Q: What is the target here, and what is being redesigned against it? I have these two entries.
Target sequence: MTSQPLNSIPVGHKVRLNAIQGGRQLTRRLLALGISLGSEFEVINHRDHGVVVAREQNRVALGSGIASKLSVELLD
Starting antibody Fv, heavy chain (HC) and light chain (LC): VH: EVQLQQSGVELVRAGSSVKMSCKASGYTITGHSTNWVKQRPGQGLEWIGYNYAKYDVITYNEKFKGKTTLTVDKSSNTAYMQLRSLTSEDSAVYFCARLIYTYTDNSKDYWGQGTTLTVSS VL: DIQMTQIPSSLSASLGDRVSISCRASQDILGELNWYQQKPDGTIKLLIYFSDDLYSGVPSRFSGSGSGTDYSLTISNLEQEDIATYFCQQDFSSPATFGGGTKLEIK

Folding the sequences together gives this model.
Amino acid sequence: MTSQPLNSIPVGHKVRLNAIQGGRQLTRRLLALGISLGSEFEVINHRDHGVVVAREQNRVALGSGIASKLSVELLD
Amino acid sequence: EVQLQQSGVELVRAGSSVKMSCKASGYTITGHSTNWVKQRPGQGLEWIGYNYAKYDVITYNEKFKGKTTLTVDKSSNTAYMQLRSLTSEDSAVYFCARLIYTYTDNSKDYWGQGTTLTVSS
Amino acid sequence: DIQMTQIPSSLSASLGDRVSISCRASQDILGELNWYQQKPDGTIKLLIYFSDDLYSGVPSRFSGSGSGTDYSLTISNLEQEDIATYFCQQDFSSPATFGGGTKLEIK
Repeated sequence: MTSQPLNSIPVGHKVRLNAIQGGRQLTRRLLALGISLGSEFEVINHRDHGVVVAREQNRVALGSGIASKLSVELLD
Repeated sequence: EVQLQQSGVELVRAGSSVKMSCKASGYTITGHSTNWVKQRPGQGLEWIGYNYAKYDVITYNEKFKGKTTLTVDKSSNTAYMQLRSLTSEDSAVYFCARLIYTYTDNSKDYWGQGTTLTVSS
Repeated sequence: DIQMTQIPSSLSASLGDRVSISCRASQDILGELNWYQQKPDGTIKLLIYFSDDLYSGVPSRFSGSGSGTDYSLTISNLEQEDIATYFCQQDFSSPATFGGGTKLEIK
């Protein structure tokens, strides 16, 4: 499976996070939001230049900069 | 050696369009994002957008959406930026760049030499 | 858009000095901040990425620090080749934005 930026994933697809393409501070914040390597989530919406994802019962809005820095693989 | 070679000086009339090139050597341009940056004399730098052709991702700064079109030609390993409806506000140096945003991409940052655009009335 | 405020706009110092350049973001950017050098001939090069990581081939007299909204670039033991304009840049949120620049001159 090829990894691609989260902001390139169409709405309705499930993905797994393979890499965080940012620094330590960003990675630490994502972990605090429950997002780490191997996390699985579904792309719910694209708005402005960001992405809204759903994981279990939670929704997380990610800005476009962050979304482009998350390398994911399609699960479906 | 990695290089981004940009097209030469452009002198164009207001109201027309221009298409600038950015040829990559030493790497495959479609495998990385190509960013474009504007610098007016005495001004700071403005990010225009990027094209990541492998993933069919093109992202524009809203300021430049409608003014610019970013494309990549895989066969010539060249990225292009077209500016339309030119005015004097478009006179600037334009850079193309492969910007660093990850450790795993060998942490590589490359900039072209810039293309000077002058728009005449 | 995230506004980047860079201070000072110009700076004059002597060879061997230590100087610092400040960059403030209008919101938390989680350390997603780069420092660029533009030489007088227009050439642009990356110095620091992710606020404090030194780019390959850049002398260790350059260092970066900061978190949240406040970041700095420090140049120790200034050399003649350091004459340039320095820009900070965030890529935390689109559009990526740059500071206004700091022109460094050596007395």

A: The target is subunit A of the ferrous iron transporter FeoAB from Gammaproteobacteria, possibly just one domain of it. The binder is an antibody Fv, each chain numbered sequentially from its first residue. The structures are computed, and every effect on binding described here likewise comes from a calculated judgement of the interface, not from an experiment.

Q: Which part of the target does the Fv cover?

A: Target loops at Thr2 to Pro5 and Gln21 to Gly23, plus helical residues including Asn7, Ser8, Gln25, Leu26, Arg29 and Ser64 to Lys69. In the starting model, HC Tyr50, Tyr55 and Val57 lie over the target's N-terminal stretch, and HC Tyr101 and Thr102 meet Gln21. The light chain covers the helices: LC Leu30 sits against Leu26, LC Phe92 against Ile66, and LC Glu32 and Asp91 pair with Lys69.

Q: Start with LC p.Glu32Thr, in CDR-L1. Will it let the binder engage the target more strongly?

A: No, less strongly, by prediction. LC Glu32 forms a salt bridge with target Lys69, hydrogen-bonds to the backbone of Gly23 and rests on Leu26; Thr32 keeps none of these steadily. The likely reason is that threonine has no charge to offer the lysine. The template is unchanged.

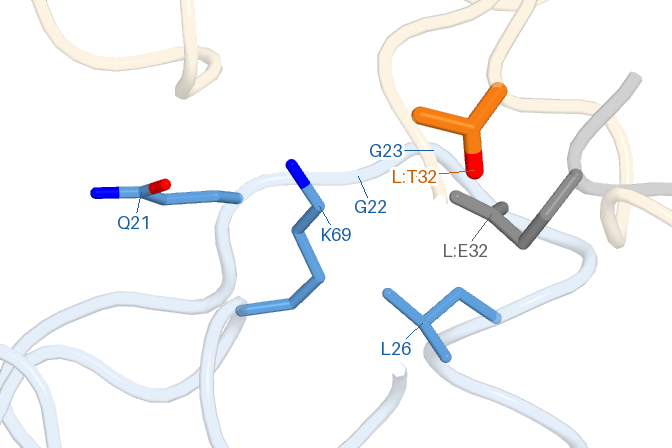
Close-up of LC p.Glu32Thr, with the old side chain gray, the new one orange and target residues Gln21, Gly22, Gly23, Leu26 and Lys69 blue. These views use one predicted model apiece and draw its polar contacts as dashes; the description keeps to bonds found in a majority of the models.

Q: What happens to predicted binding if we go with HC p.Tyr101Glu/LC p.Ser94Asp, one substitution in each chain's CDR3?

A: It gets much weaker, and the model finds no reliable way to dock the variant. Before, HC Tyr101 lies against target Gln21, while LC Ser94 only grazes His49, Ser64 and Gly65. With no trustworthy contacts to compare, neither the cause nor the share of each substitution can be told. The template stays.

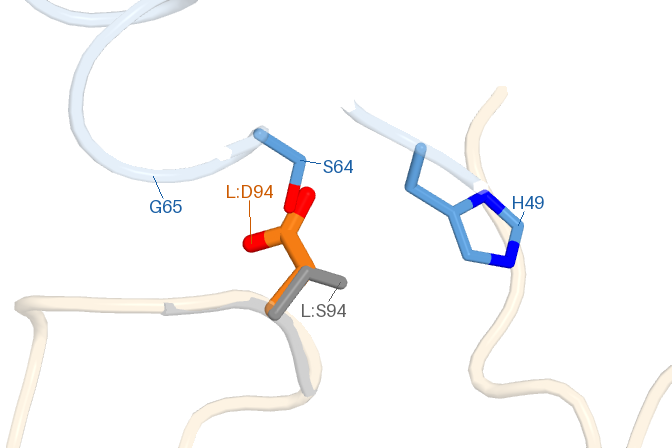
Close-up of LC p.Ser94Asp, the variant laid onto the earlier design's pose, with target residues His49, Ser64 and Gly65.

Q: Could you describe how the LC p.Gly31Gln variant is expected to fare against the target compared with the template?

A: It fares far worse, again without a dependable pose. LC Gly31, in CDR-L1, sits lightly beside target Gln25. Glycine has no side chain, so the probable problem is room: glutamine brings bulk to a close-fitting spot. The substitution is dropped.

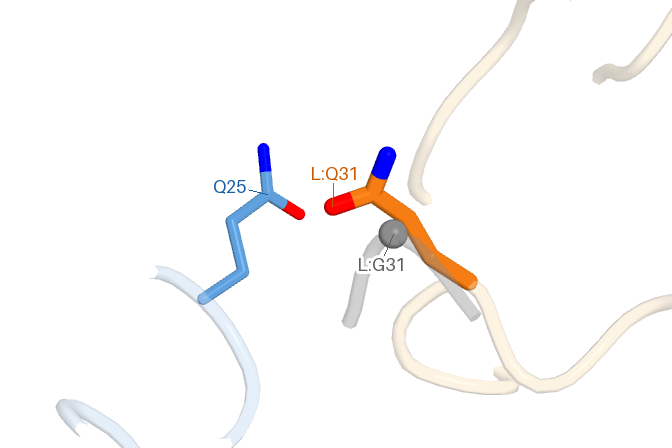
Close-up of LC p.Gly31Gln beside target residue Gln25.

Q: After HC p.Thr104Asp/LC p.Leu30His, is the predicted binding to the target going down?

A: Yes, it goes down sharply, and the docking is unreliable. HC Thr104 has no steady target contact to lose. LC Leu30 rests on target Leu26 and Arg29 and shares a backbone-to-backbone hydrogen bond with Leu26. Histidine is more polar than leucine and may suit Leu26 less, but the pair isn't separated, so this is only a suspicion. The template is kept.

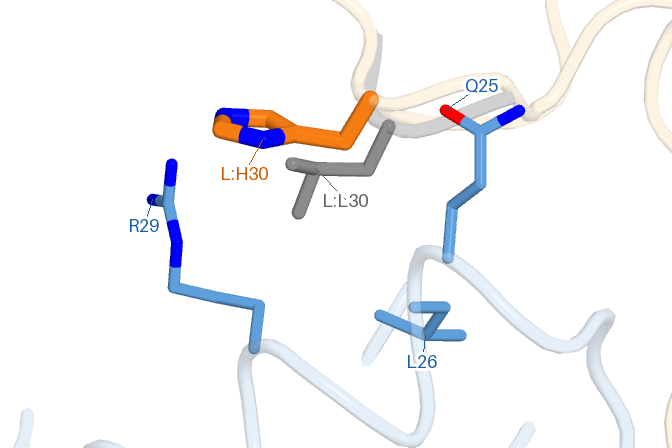
Close-up of LC p.Leu30His, the variant laid onto the earlier design's pose, with target residues Gln25, Leu26 and Arg29.

Q: Will HC p.Ser33Tyr, in CDR-H1, let the binder engage the target more strongly?

A: Yes, more strongly, the model predicts. HC Ser33 makes no steady contact, whereas Tyr33 lies against target Pro5. A large aromatic ring probably suits the proline better than a small hydroxyl side chain does. The gain comes even though HC Thr102 loses its hydrogen bond to Gln21. HC Tyr33 enters the template.

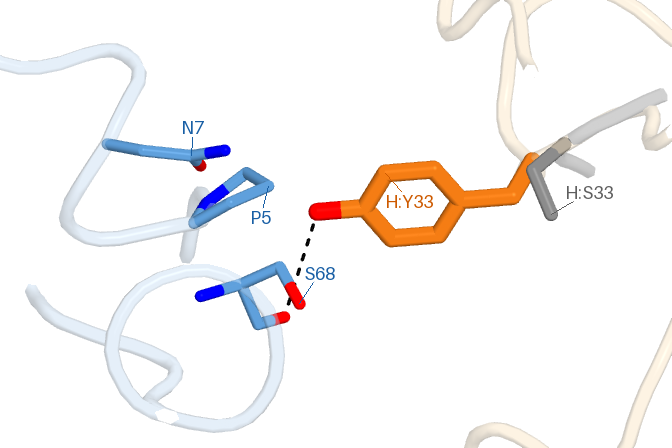
Close-up of HC p.Ser33Tyr with target residues Pro5, Asn7 and Ser68.

Q: What happens to predicted binding if we go with HC p.Tyr33Arg/HC p.Val57Thr/LC p.Phe92Tyr?

A: It gets weaker. HC Arg33 only brushes target Pro5 and Ser68, and HC Thr57, in CDR-H2, loses the hold Val57 has on Asn7 and Ser8. LC Tyr92, in CDR-L3, still covers Ile66 as Phe92 does. The lost heavy-chain contacts plausibly explain the drop, since both replacements are more polar, but the three substitutions arrive together. None is carried forward.

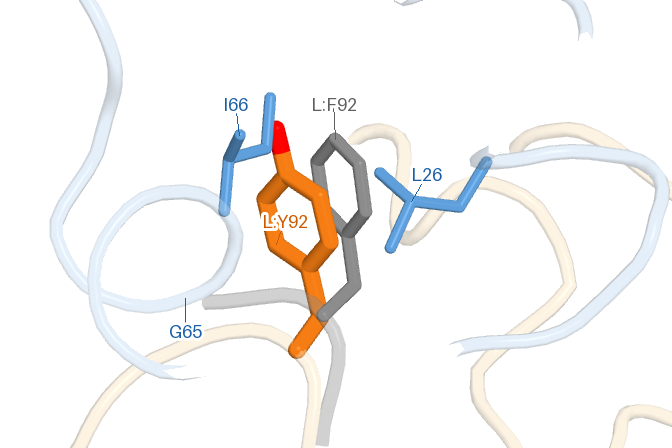
Close-up of LC p.Phe92Tyr with target residues Leu26, Gly65 and Ile66.

Q: How is the HC p.Tyr101Trp/HC p.Tyr103Thr/LC p.Ser94Tyr variant expected to fare compared with the template?

A: It fares better. The visible gain is at LC Tyr94, which now covers target Ser64 and Gly65, hydrogen-bonds to Ser68 and makes a backbone hydrogen bond to Ser64; Ser94 only skims the first two. HC Trp101 actually gives up the firm contact with Gln21 and the hydrogen bond to Ser71 that Tyr101 has, and HC residue 103 stays peripheral. Tyrosine's larger surface at LC 94 is the likeliest source of the gain, though the trio isn't split. All three join the template.

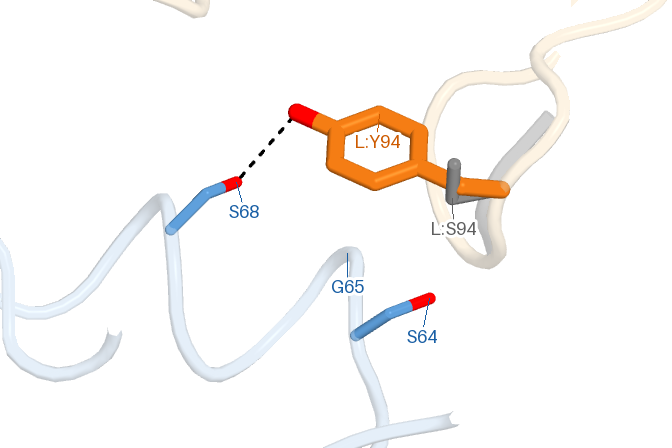
Close-up of LC p.Ser94Tyr with target residues Ser64, Gly65 and Ser68.

Q: After HC p.Tyr52Arg/HC p.Tyr55Ile, both in CDR-H2, does the predicted binding go down?

A: Yes, it goes down. HC Tyr52 sits on target Pro5, but Arg52 merely grazes Ser3. HC Ile55 keeps Gln4 and Pro5 while losing Ser8 and the hydrogen bond to the backbone of Ser3. Nearby contacts from HC Tyr33, Tyr50 and Val57 vanish too. Replacing two aromatic rings seems to loosen this whole patch, without showing which matters more. The template holds.

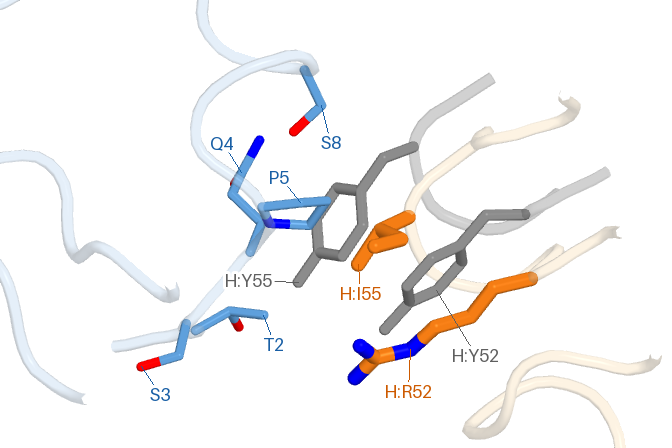
Close-up of HC p.Tyr55Ile and HC p.Tyr52Arg with target residues Thr2, Ser3, Gln4, Pro5 and Ser8.

Q: Will LC p.Gly31Leu let the binder engage the target more strongly?

A: No, far less strongly by prediction, and with no dependable pose. LC Gly31 again sits lightly by target Gln25. Leucine is greasy where glutamine is polar, yet both fail here, which points to size rather than polarity. Glycine remains in the template.

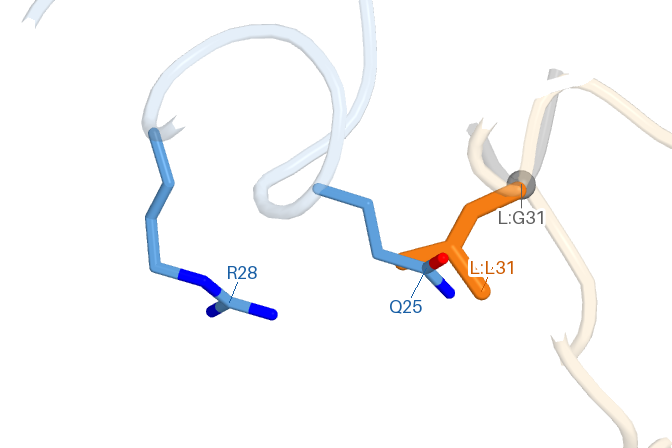
Close-up of LC p.Gly31Leu, the variant laid onto the earlier design's pose, with target residues Gln25 and Arg28.

Q: What happens to predicted binding with HC p.Tyr52Phe/HC p.Tyr55His/LC p.Ser51Ile?

A: It gets weaker. HC Phe52 still covers target Pro5. HC His55 keeps Gln4, Pro5 and the hydrogen bond to the backbone of Ser3, but not Ser8. LC Ile51, in CDR-L2, touches Gln25 as lightly as Ser51 does, while LC Gly66, a framework residue, loses its backbone hydrogen bond to Gln25. These small losses only partly explain the result, and no single substitution can be blamed. The template is unchanged.

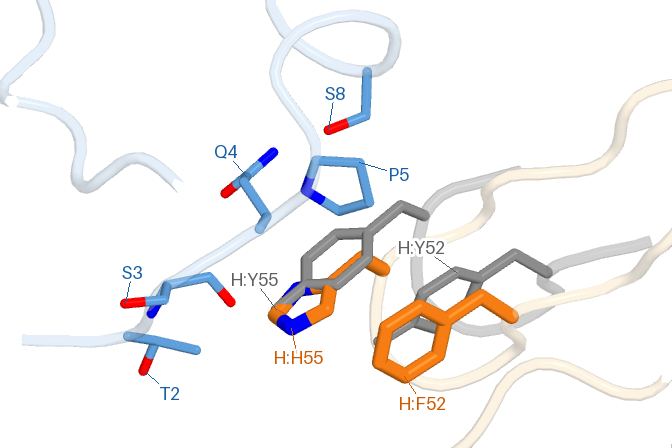
Close-up of HC p.Tyr55His and HC p.Tyr52Phe with target residues Thr2, Ser3, Gln4, Pro5 and Ser8.

Q: How is HC p.Tyr52Met/HC p.Tyr55Asn/LC p.Tyr94Asn expected to fare against the target compared with the template?

A: It fares far worse, and the modelled pose shifts. HC Met52 leaves Pro5 and skims Thr2; HC Asn55 keeps the hydrogen bond to the backbone of Ser3 but trades Gln4, Pro5 and Ser8 for Thr2. LC Asn94 loses every steady contact that Tyr94 makes with Ser64, Gly65 and Ser68. Losing three aromatic side chains at once is a reasonable explanation, though their shares are unknown. None is adopted.

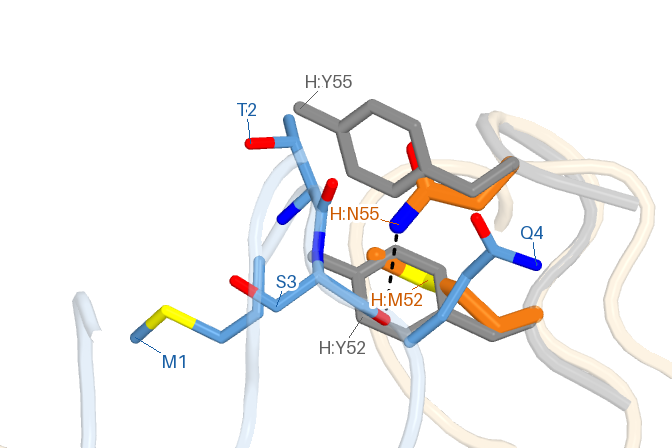
Close-up of HC p.Tyr55Asn and HC p.Tyr52Met, the old binder laid onto the new pose, with target residues Met1, Thr2, Ser3 and Gln4.

Q: After HC p.Tyr55Phe/HC p.Trp101Tyr, is the predicted binding going down?

A: No, it stays about level. HC Phe55 loses the hydrogen bond to the backbone of Ser3 but still covers target Gln4, Pro5 and Ser8. HC Tyr101 touches Gln21 and Lys69 as lightly as Trp101 does. The ring at HC 55 therefore seems to matter more than its hydroxyl, although a new salt bridge from LC Asp28 to Arg29 could be compensating. The template stays as it is.

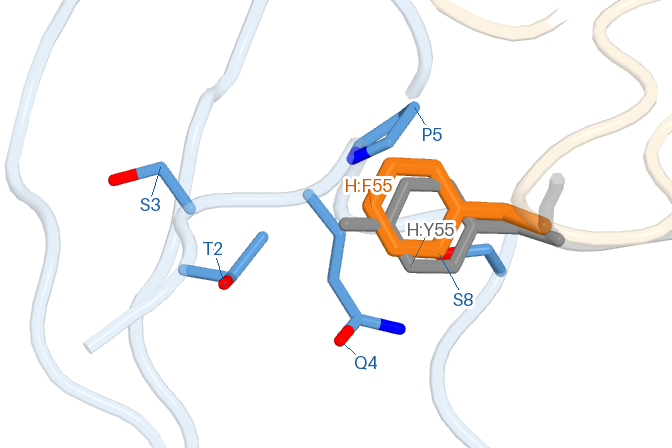
Close-up of HC p.Tyr55Phe with target residues Thr2, Ser3, Gln4, Pro5 and Ser8.

Q: Will LC p.Glu32Leu let the binder engage the target more strongly?

A: No, much less strongly, the model predicts. LC Leu32 still rests on target Leu26 and Lys69, but the salt bridge to Lys69 and the hydrogen bond to the backbone of Gly23 are gone. Since the greasy contact survives, the missing charge and polarity are the likely cost. Glutamate stays.

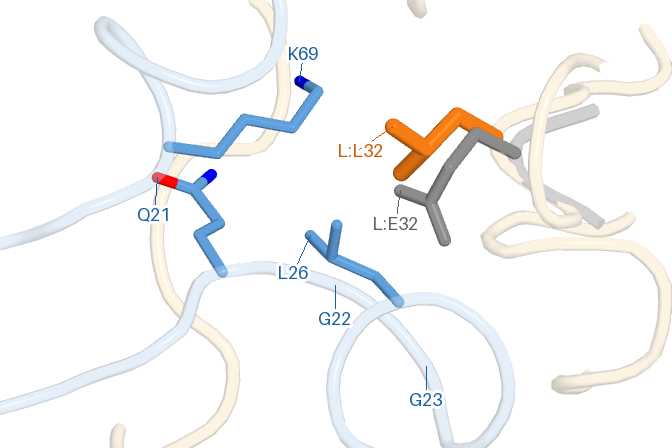
Close-up of LC p.Glu32Leu with target residues Gln21, Gly22, Gly23, Leu26 and Lys69.

Q: What happens to predicted binding if we go with LC p.Ser93His, in CDR-L3?

A: Nothing much; it's roughly unchanged. Serine and histidine alike touch target Ser64 and Gly65 only lightly, so this position appears to contribute little either way. The template keeps serine.

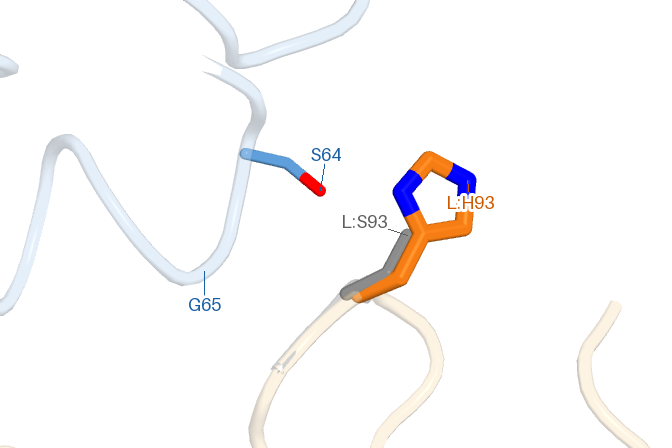
Close-up of LC p.Ser93His with target residues Ser64 and Gly65.

Q: How is HC p.Val57Leu/LC p.Phe92Ile expected to fare compared with the template?

A: It fares better. HC Leu57 reaches target Asn7 as well as Ser8, where Val57 holds only Ser8. LC Ile92 still covers Ile66 and adds a backbone-to-backbone hydrogen bond with Gly65. Leucine's extra length may help at HC 57, but the two substitutions aren't separated. Both enter the template.

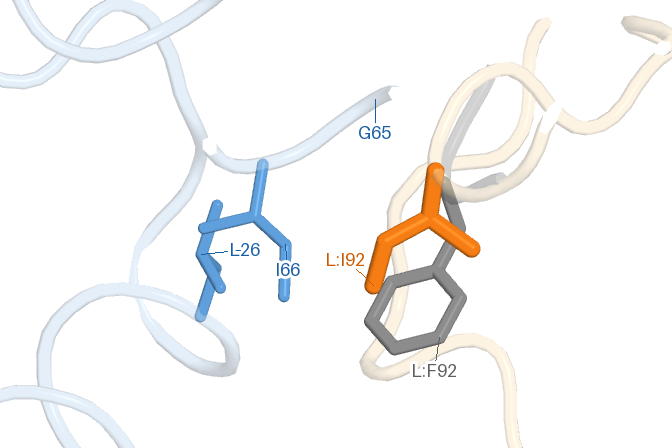
Close-up of LC p.Phe92Ile with target residues Leu26, Gly65 and Ile66.

Q: With the template changed, after LC p.Gly31Leu is the predicted binding going down?

A: Yes, it goes down heavily. This time there is a pose, and LC Leu31 even lies against target Arg24 and Gln25. But backbone hydrogen bonds disappear: from LC Gly31 and Gly66 to Gln25, from LC Ile92 to Gly65, and from LC Tyr94 to Ser64. The bulky side chain probably disturbs the close fit around it. The template keeps glycine.

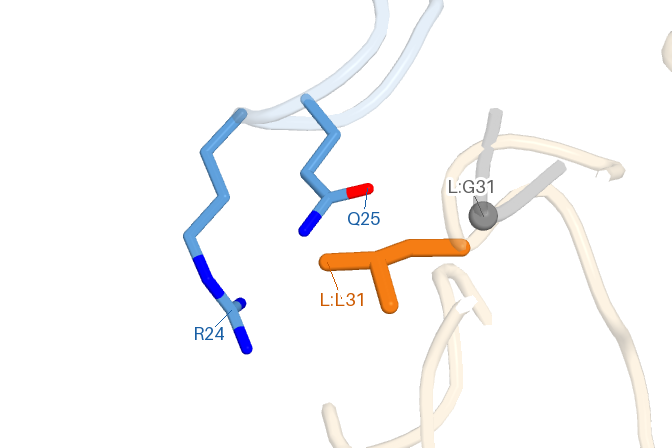
Close-up of LC p.Gly31Leu with target residues Arg24 and Gln25.

Q: Will LC p.Ile92Pro let the binder engage the target more strongly?

A: No, about as strongly, by prediction. LC Pro92 only skims target Gly65 and Ile66, losing the backbone hydrogen bond with Gly65, and LC Tyr94 loses its own to Ser64. The contacts don't explain why so little changes. Isoleucine stays in the template.

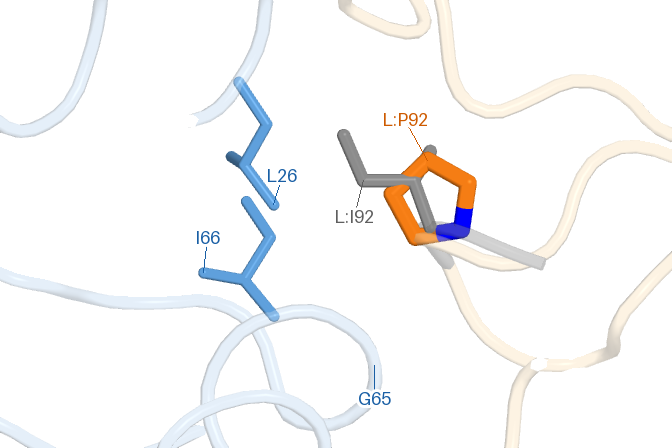
Close-up of LC p.Ile92Pro with target residues Leu26, Gly65 and Ile66.

Q: What happens to predicted binding with LC p.Gly31Ala?

A: Nothing really; it's roughly level. LC Ala31 rests on target Gln25, while the backbone hydrogen bonds to Gln25 from LC 31 and LC Gly66 are lost. Alanine adds very little bulk, which probably explains why it is tolerated where leucine and glutamine are not. Glycine is retained.

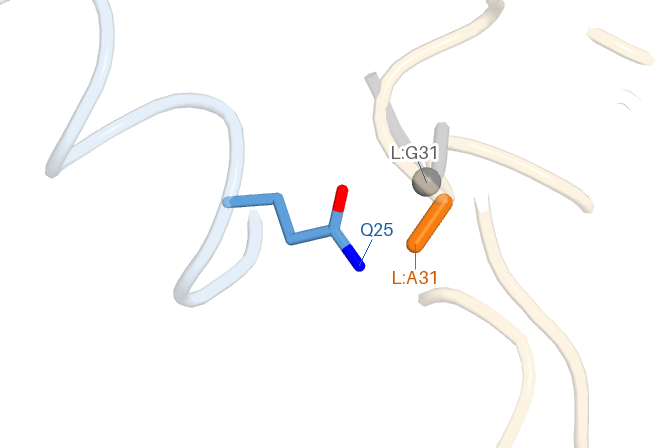
Close-up of LC p.Gly31Ala with target residue Gln25.

Q: So which design is the overall best?

A: The template that takes in HC Tyr33, Leu57, Trp101 and Thr103 with LC Ile92 and Tyr94. It is predicted to bind far better than the starting Fv, with a confidently modelled interface.
Final design: VH: EVQLQQSGVELVRAGSSVKMSCKASGYTITGHYTNWVKQRPGQGLEWIGYNYAKYDLITYNEKFKGKTTLTVDKSSNTAYMQLRSLTSEDSAVYFCARLIWTTTDNSKDYWGQGTTLTVSS VL: DIQMTQIPSSLSASLGDRVSISCRASQDILGELNWYQQKPDGTIKLLIYFSDDLYSGVPSRFSGSGSGTDYSLTISNLEQEDIATYFCQQDISYPATFGGGTKLEIK

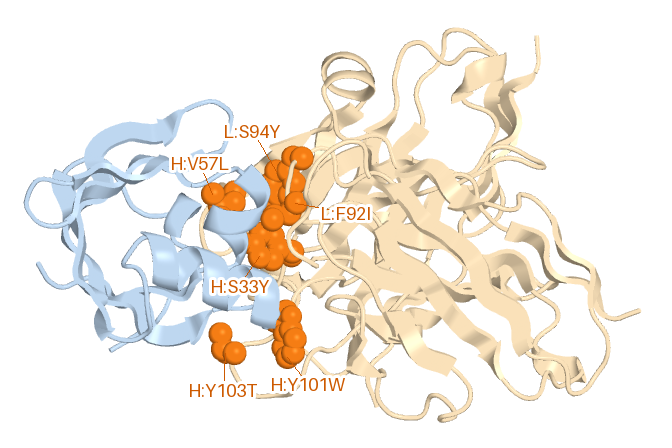
The whole final complex, target pale blue and binder pale orange, with side chains that differ from the start shown as orange spheres.

Q: What, then, does this target want from a binder?

A: The predictions favor an acid at LC 32, where glutamate meets Lys69 and the backbone of Gly23; threonine and leucine both cost binding when tried alone. They favor glycine or alanine at LC 31, since larger side chains fail beside Gln25. At HC 33, tyrosine beats serine near Pro5.

Other lessons come from combined substitutions and are less certain. Aromatic side chains look best at HC 52 and HC 55, over Ser3 to Ser8, with phenylalanine apparently acceptable at 55. Leucine at HC 57 and tyrosine at LC 94 each arrive in an improved group, and LC Leu30 is best left beside Leu26. LC 92 is forgiving: isoleucine is the current choice, and proline does about as well. LC 93 hardly matters.

What to avoid is bulk at LC 31, loss of the charge at LC 32 and, more tentatively, stripping the aromatic rings that cover the target's N-terminal stretch. Whether any of these designs truly binds remains unknown.